Varying an antibody Fv against a Phyllobacteriaceae carrier domain

The starting design is an antibody Fv modelled against a carrier domain-containing protein from Phyllobacteriaceae. Its heavy chain lies along the target's first helix, while its light chain covers that helix's end and the following loop.

Target: MHLDKTHAVRAALSDLLIERGQSPHFGDTDSLFDSGRLDSLAAVKLLMMLESEFGLDLSDPDFEIARIDSLAAILDLVGEGAPA

Starting design: VH: QVQLVQSGAEVKKPGASVKVSCKASGYGANLNYIHWVRQAPGQGLEWMGRIYLSVNLTKYAPRLQDRVTMTRDTSTSTVYMELSSLRSEDTAVYYCARDAYDEDDTFTGMAYWGQGTTVTVSS VL: DVVMTQSPLSLPVTLGQPASISCKSSQSLEFDEGDNGLNWFQQRPGQSPRRLIYKASNRASGVPDRFSGSGSGTDFTLKISRVEAEDVGVYYCMQDRQFPFTFGQGTRLEIK

Structure prediction before any mutation:
């Protein structure tokens, strides 16, 4: 079940990276936005996908880009983070 | 193993639409992109776009984006390609093709192909 | 769009001899980590395409080891070390580095 969500988020990130001429290959904790691999347009697209497919609440006033800066962070945000 | 089975041949008139199906089976059927690629008689291959089966991620070739629609039915692991406003130059064999996604955490292009669907557009 | 140019377009080869097909892209296909978004396909007469090579040099499962791919950046080569009768068909390179994905025009391999 969580494998489906992980694969779907990787697929979305792959599309966004390719659209910017960036490598779609990345490690789970690699920085995607702070590194400059993805831009603010990609962030909007990603957030819209996370809202429509996984119910992310985009009205949160405390939202920070750091919460989507890696695959691991995104999965934690949408409720698939590993227990520590 | 991985199989892609497409719907049967279609004959259409100019201005009509066609909808071709591609049913994926085998390991990871719902967890991959399905591409559509067409080949006009005696010609090369043209990428039309791709769709991810389990969630709504779709990318179309810009040349076709105004006329092509790709949809999916996750419960049957089936994708559909609909091409509207058909012209004689849309006569082609239409293929679906699936990426491989395995433990390298990458999608590698068009590893498995369907048998093809001939679409003929003639008056 | 990235333009993919193959040469030669027609390749007559004697059975058992090597064959080499060139593919050149209008832009670099190299990713930052060094892999290349370049794939090779074989289409035998009357059949669907079959993937031979992905990421420029990785042979797909079930493909004989007489097929090899090489190159990086904008220049790529498919080699067949010893052509067999079953190798007749059209060979396509394809890039998946950028949208839209694009194919070369094809190279028809024939037995002399």
């Amino acid at each position: 079940m969580h494998l489906d969500k992980t694969h779907a988020v990787r697929a979305a990130l792959s599309d966004l990276l390719i659209e910017r001429g960036q490598s779609p290959h990345f490690g789970d904790t690699d920085s995607l936005f702070d590194s400059g691999r993805l831009d603010s347009l990609a962030a909007v697209k990603l957030l819209m996908m996370l809202e429509s497919e996984f119910g992310l609440d985009l009205s949160d006033p405390d939202f920070e880009i750091a919460r989507i800066d890696s695959l691991a962070a995104i999965l934690d945000l949408v409720g698939e983070g590993a227990p520590a | 193993q991985v199989q892609l089975v497409q719907s049967g041949a279609e004959v259409k008139k100019p201005g009509a639409s066609v909808k071709v199906s591609c049913k994926a089976s085998g390991y990871g059927a719902n967890l991959n992109y399905i591409h559509w690629v067409r080949q006009a008689p005696g010609q090369g291959l043209e990428w039309m776009g791709r769709i991810y089966l389990s969630v709504n991620l779709t990318k179309y070739a810009p040349r076709l984006q105004d006329r092509v629609t790709m949809t999916r039915d996750t419960s049957t692991s089936t994708v559909y390609m609909e091409l509207s406003s058909l012209r004689s130059e849309d006569t082609a064999v239409y293929y679906c093709a699936r990426d491989a996604y395995d433990e390298d955490d990458t999608f590698t292009g068009m590893a498995y192909w369907g048998q093809g669907t001939t679409v003929t557009v003639s008056s | 769009d990235v333009v993919m140019t193959q040469s030669p377009l027609s390749l007559p080869v004697t059975l058992g001899q090597p064959a080499s097909i060139s593919c050149k892209s209008s832009q670099s296909l190299e990713f930052d980590e060094g892999d290349n978004g370049l794939n090779w396909f074989q289409q035998r007469p009357g059949q669907s395409p079959r993937r031979l090579i992905y990421k420029a040099s990785n042979r797909a499962s079930g493909v004989p080891d007489r097929f090899s791919g090489s190159g990086s950046g904008t220049d790529f080569t498919l080699k067949i070390s010893r052509v067999e009768a079953e190798d007749v068909g059209v060979y396509y390179c394809m890039q998946d580095r950028q949208f839209p994905f694009t194919f070369g025009q094809g190279t028809r391999l024939e037995i002399k």

Binder residues carry H: (heavy) or L: (light), numbered sequentially along each chain; target residues have no prefix. All structures, and all verdicts on binding, come from computation rather than measurement. Each mutant is compared with the template, the best design so far.

1. True or false: H:Glu103Pro/H:Thr106Val binds less tightly than the template? H:Glu103 has no steady contact, and H:Thr106 rests against His25. Result: false; predicted binding is roughly equal, and the template stays. The valine meets His7, Arg10 and Ala11 and the proline grazes the helix, but neighbouring contacts lapse, perhaps cancelling any gain.

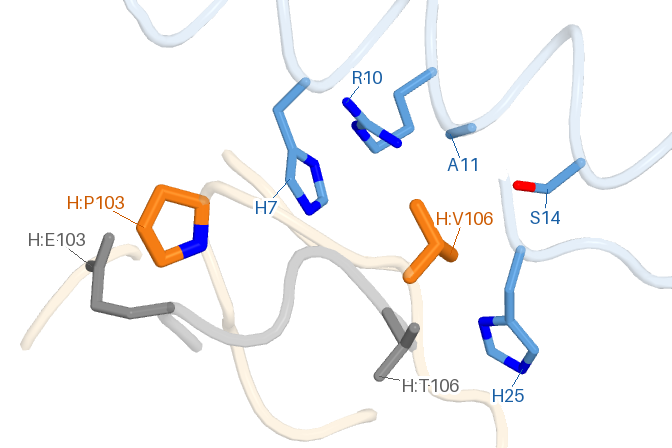
H:Glu103Pro/H:Thr106Val near His7, Arg10 and His25, with old side chains gray, new ones orange and target residues blue. Here and below, any dashes link polar atoms that lie close in one sampled model; the discussion ignores those that don't recur across predictions.

2. Does H:Ala29Leu/H:Asp104Tyr/H:Thr106Val/L:Asp96Leu do anything to binding? H:Thr106 touches His25, L:Asp96 grazes Ile18, and the others lack steady contacts. Result: not really; it is predicted to be neutral and is not kept. The tyrosine meets His7 and the valine Ile18 and Pro24, while H:Tyr101 loses His7, suggesting an even trade.

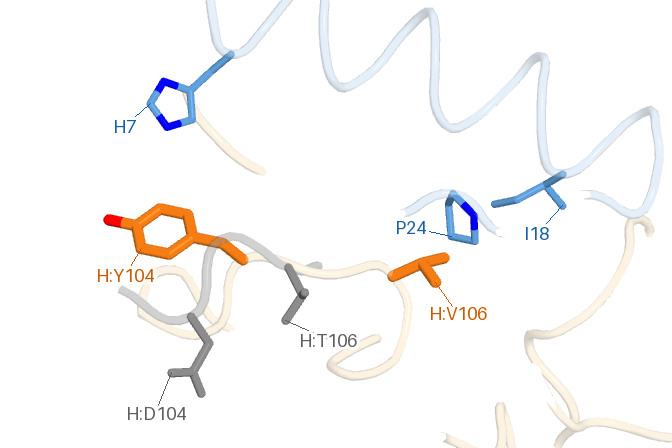
H:Asp104Tyr/H:Thr106Val near His7, Ile18 and Pro24, with the old binder laid onto the new pose.

3. Does H:Arg50His/H:Val55Leu/H:Asn56Ser/H:Asp105Leu make a better or worse binder? H:Arg50 forms a salt bridge with Asp15, H:Val55 touches Ala8 and Glu53, H:Asn56 makes a backbone hydrogen bond to Glu53, and H:Asp105 meets Arg10. Result: a far worse predicted binder. No reliable pose emerges, but losing the positive charge beside Asp15 is a plausible cause.

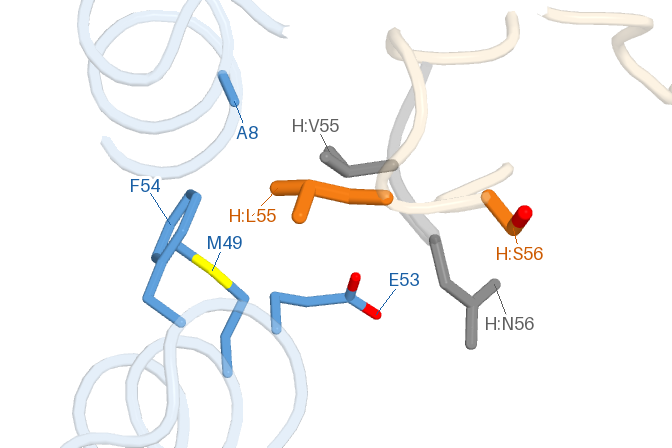
H:Val55Leu/H:Asn56Ser beside Ala8, Met49 and Glu53.

4. True or false: H:Tyr33Glu/H:Thr106Tyr weakens binding? H:Tyr33 touches and hydrogen-bonds to both Asp15 and Ala11 (through the latter's backbone); H:Thr106 meets His25. Result: true; predicted binding is far weaker. The pose is uncertain, though a glutamate near Asp15 would probably be repelled.

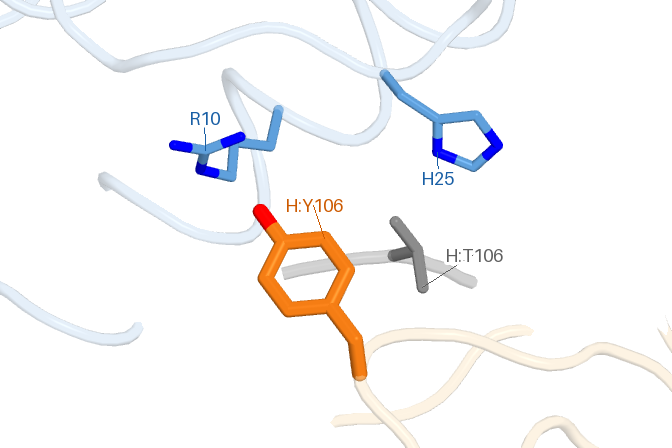
H:Thr106Tyr near Arg10 and His25, laid onto the template's pose.

5. Does H:Leu31Val/H:Tyr33Phe/H:Asn56Asp/H:Phe107Tyr affect binding at all? H:Leu31 touches Asp4, H:Tyr33 bonds to Ala11 and Asp15, H:Asn56 bonds to Glu53, and H:Phe107 covers Arg10 and Ala11. Result: yes, predicted binding weakens greatly. Without a trustworthy pose, the suspects include the missing H:Tyr33 hydroxyl and a new negative charge near Glu53.

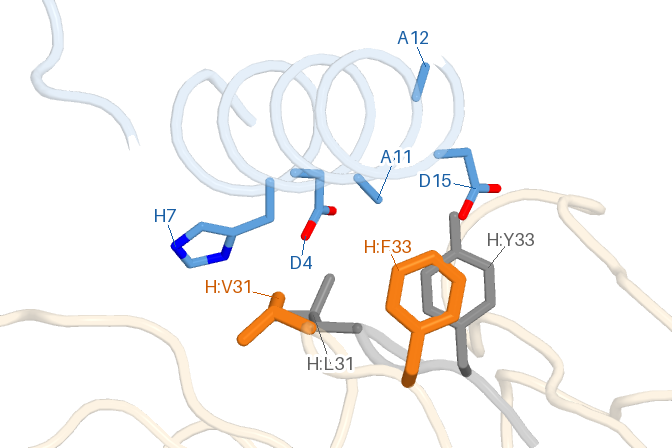
H:Leu31Val/H:Tyr33Phe beside Asp4, Ala11 and Asp15.

6. Is H:Arg50Tyr/H:Tyr52Trp/H:Asp105Trp/L:Phe99Ser better or worse? H:Arg50 pairs with Asp15, H:Tyr52 covers Ala8 and Ala11, H:Asp105 meets Arg10, and L:Phe99 lies against Asp15, Ile18 and Glu19. Result: far worse, by prediction. The model finds no convincing placement; removing a salt bridge and a hydrophobic ring while adding bulk could all contribute.

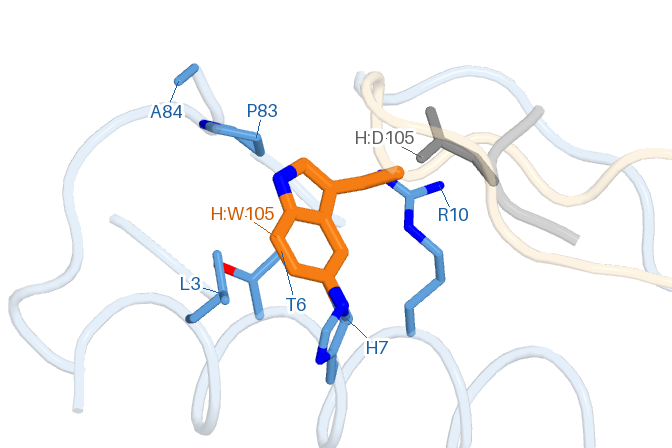
H:Asp105Trp near Leu3, His7 and Arg10.

7. True or false: H:Tyr101Ser/L:Phe99Arg binds less tightly? H:Tyr101 leans on His7, and L:Phe99 on Asp15, Ile18 and Glu19. Result: true; computed binding falls sharply. No dependable pose appears, and a positive charge near the acids seemingly cannot make up for the lost aromatic packing.

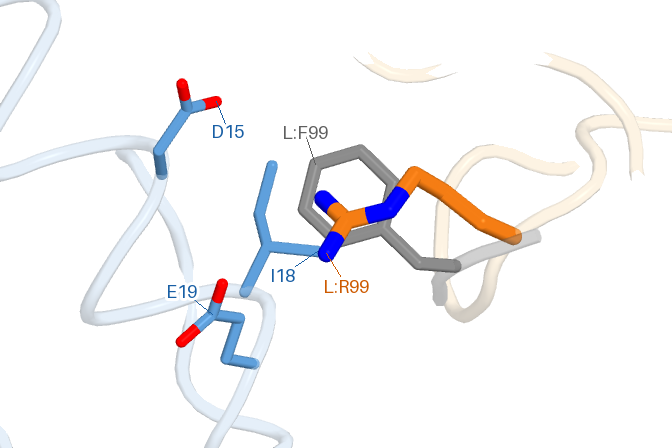
L:Phe99Arg beside Asp15, Ile18 and Glu19.

8. Does H:Lys59Arg/L:Phe31His change binding? H:Lys59 pairs with Glu19, and L:Phe31 covers Ser23, Pro24 and His25. Result: yes, predicted binding strengthens, and this becomes the template. The arginine bridges Asp15 and Glu19, while the histidine touches Gln22 and hydrogen-bonds to the Ser23 backbone. Together these polar gains may outweigh H:Tyr33 letting go of Asp15.

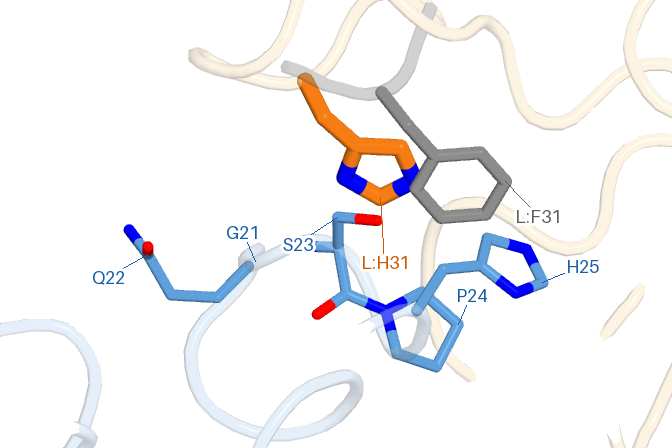
L:Phe31His against the loop from Gly21 to His25.

9. Does H:Asn32Val/L:His31Trp give a better or worse binder? H:Asn32 has no steady contact; L:His31 engages Gln22 and Ser23. Result: a better predicted binder, and the new template. The tryptophan spreads over Ser23, Pro24 and His25, so a broad ring may suit this loop. The valine stays off the target but could help indirectly.

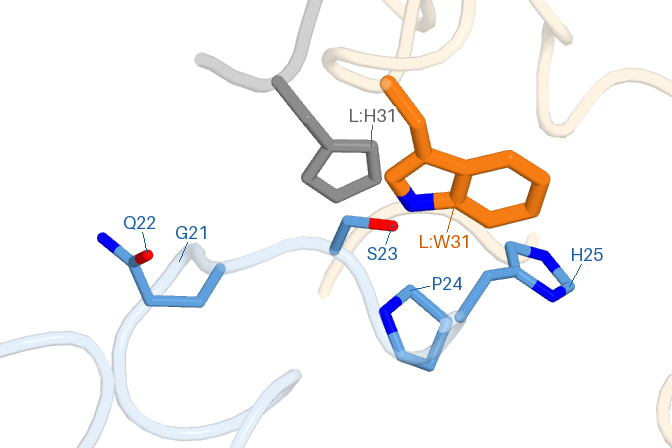
L:His31Trp beside Ser23, Pro24 and His25.

10. True or false: H:Arg59Asn/L:Phe99Asn loosens binding? H:Arg59 bridges Asp15 and Glu19, and L:Phe99 touches Asp15 and Ile18. Result: true; predicted binding is much weaker. The pose is unresolved, but short, neutral asparagines presumably supply neither the charge nor the hydrophobic cover.

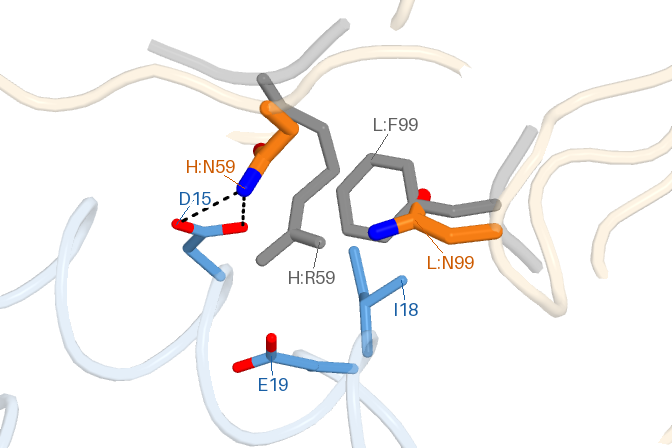
H:Arg59Asn/L:Phe99Asn near Asp15, Ile18 and Glu19.

11. Does H:Arg50Asn/H:Asp105Thr do anything to binding? H:Arg50 pairs with Asp15, while H:Asp105 only brushes His25. Result: yes, it greatly weakens predicted binding. Neither new residue keeps a steady contact, and the lost salt bridge is the likelier cause.

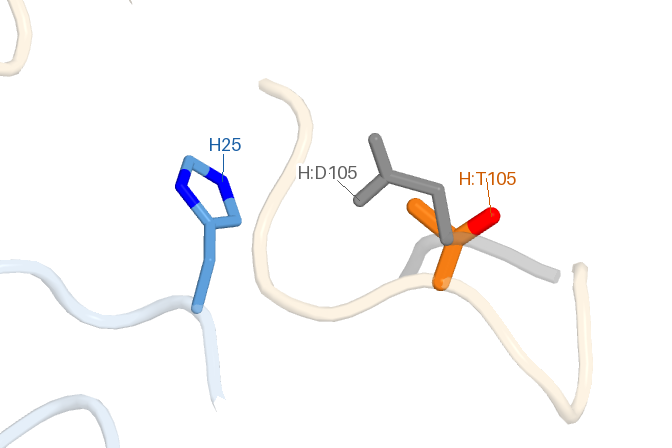
H:Asp105Thr near His25.

12. Is H:Arg59Lys/H:Glu103Pro/L:Asn36Tyr/L:Asp96Leu better or worse? H:Arg59 bridges Asp15 and Glu19; the others have no steady contacts. Result: better in the prediction, so it becomes the template. The lysine holds only Glu19, the proline grazes His7 and Arg10, the leucine brushes Ile18, and the tyrosine makes no lasting contact. H:Tyr33 regains its Asp15 hydrogen bond, and H:Leu31 and H:Tyr52 bond to His7. The loops may be settling more favorably, though no single replacement can take credit.

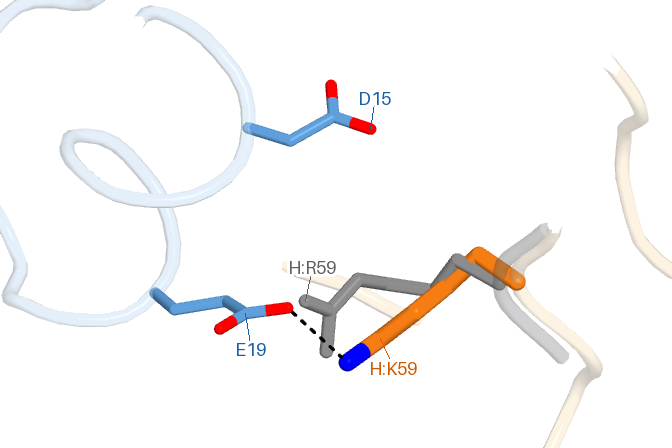
H:Arg59Lys beside Asp15 and Glu19.

13. True or false: H:Tyr52Asn/L:Phe99His binds less tightly? H:Tyr52 bonds to His7 and covers Ala8 and Ala11; L:Phe99 touches Ile18 and Glu19. Result: true, by a large predicted margin. No reliable pose forms, possibly because smaller, more polar side chains cover the alanines and Ile18 poorly.

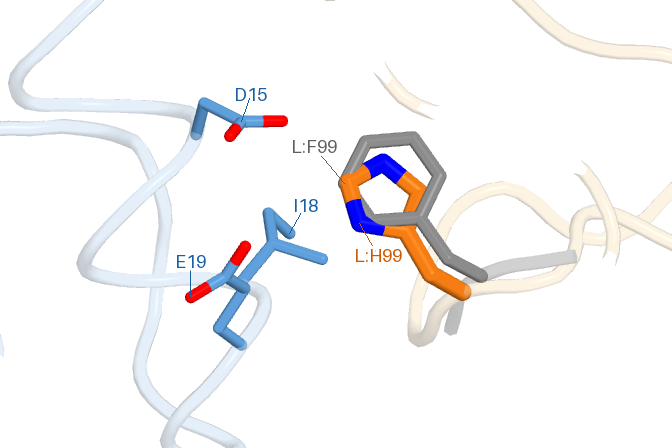
L:Phe99His near Asp15, Ile18 and Glu19.

14. Does H:Tyr52Met/H:Asn56Tyr/H:Thr106Trp/L:Arg97Ser affect binding? H:Tyr52 covers His7, Ala8 and Ala11, H:Asn56 bonds to Glu53, H:Thr106 now meets His7, Arg10 and Ala11, and L:Arg97 bonds to the Gly21 backbone. Result: yes, computed binding drops steeply. Placement is uncertain; tryptophan may crowd the helix, and methionine cannot replace the tyrosine's hydroxyl.

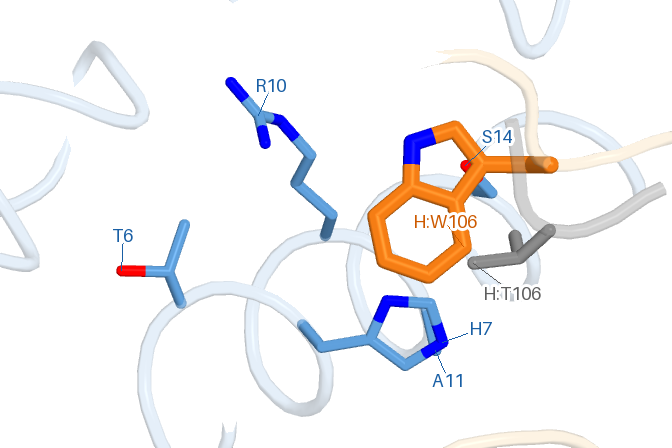
H:Thr106Trp beside His7, Arg10 and Ala11.

15. Does H:Tyr52Gln/H:Lys59Arg/H:Asp105Met/L:Trp31Val make a better or worse binder? H:Tyr52 covers His7, Ala8 and Ala11, H:Lys59 pairs with Glu19, H:Asp105 bonds to His25, and L:Trp31 rests on Pro24 and His25. Result: a far worse predicted binder, with no trustworthy pose. H:Arg59 is tolerated in earlier templates, so the lost rings are likelier culprits.

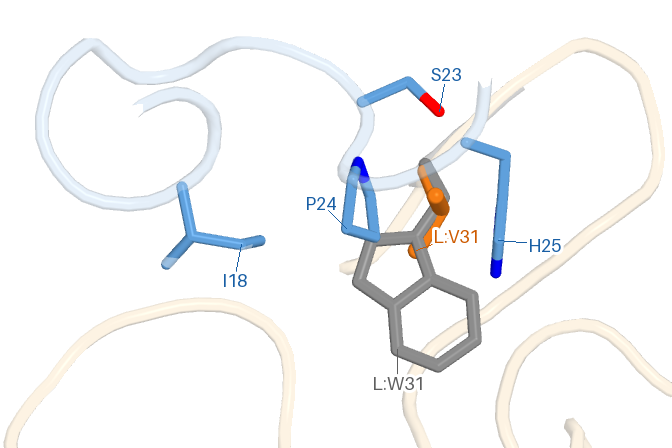
L:Trp31Val near Pro24 and His25, laid onto the template's pose.

16. True or false: H:Thr58Ile/L:Glu30Leu weakens binding? Neither original residue steadily touches the target. Result: false; predicted binding is about equal, and the template stays. The new side chains also make no steady contact, which probably explains the indifference.

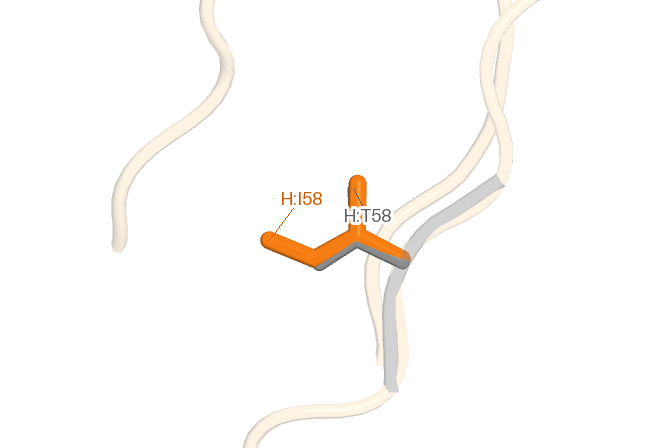
H:Thr58Ile, with no target residue close enough to draw.

17. Does H:Tyr52Ile/H:Tyr101Trp/L:Arg97Tyr/L:Phe99Leu change binding at all? Both tyrosines engage His7, L:Arg97 holds Gly21, and L:Phe99 touches Ile18 and Glu19. Result: yes, predicted binding weakens greatly. With no dependable pose the cause is unclear, but hydrophobic character alone seems insufficient to preserve the fit.

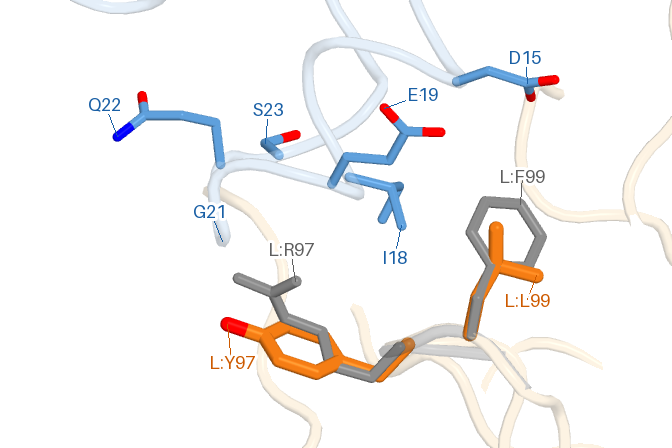
L:Arg97Tyr/L:Phe99Leu near Ile18, Glu19 and Gly21, laid onto the template's pose.

The best design overall is mutant 12, predicted to bind far better than the start. It carries H:Asn32Val/H:Glu103Pro/L:Phe31Trp/L:Asn36Tyr/L:Asp96Leu, with H:Lys59 back as it began.

Final design: VH: QVQLVQSGAEVKKPGASVKVSCKASGYGANLVYIHWVRQAPGQGLEWMGRIYLSVNLTKYAPRLQDRVTMTRDTSTSTVYMELSSLRSEDTAVYYCARDAYDPDDTFTGMAYWGQGTTVTVSS VL: DVVMTQSPLSLPVTLGQPASISCKSSQSLEWDEGDYGLNWFQQRPGQSPRRLIYKASNRASGVPDRFSGSGSGTDFTLKISRVEAEDVGVYYCMQLRQFPFTFGQGTRLEIK

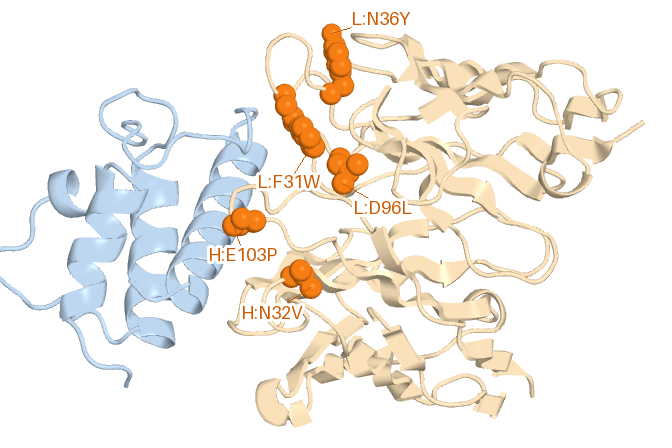
The final complex, with the target pale blue, the binder pale orange and side chains differing from the start as orange spheres.

What does this target want? The predictions favor positive charge facing its acidic patch: H:Arg50 at Asp15, and H:Lys59 or an arginine at Glu19, supported by the hydroxyl of H:Tyr33. They favor aromatic rings along the helix, with H:Tyr52 over His7, Ala8 and Ala11, H:Tyr101 on His7, and L:Phe99 on Ile18. The loop appears to suit a broad ring such as L:Trp31 over Pro24 and His25, with L:Arg97 holding the Gly21 backbone.

The predictions argue against acids near Asp15 or Glu53, large rings in place of H:Thr106, and replacing H:Tyr33, H:Arg50, H:Tyr52 or L:Phe99. Every mutant combines replacements, so these assignments remain inferences, but the favored designs keep that core intact and vary the residues around it.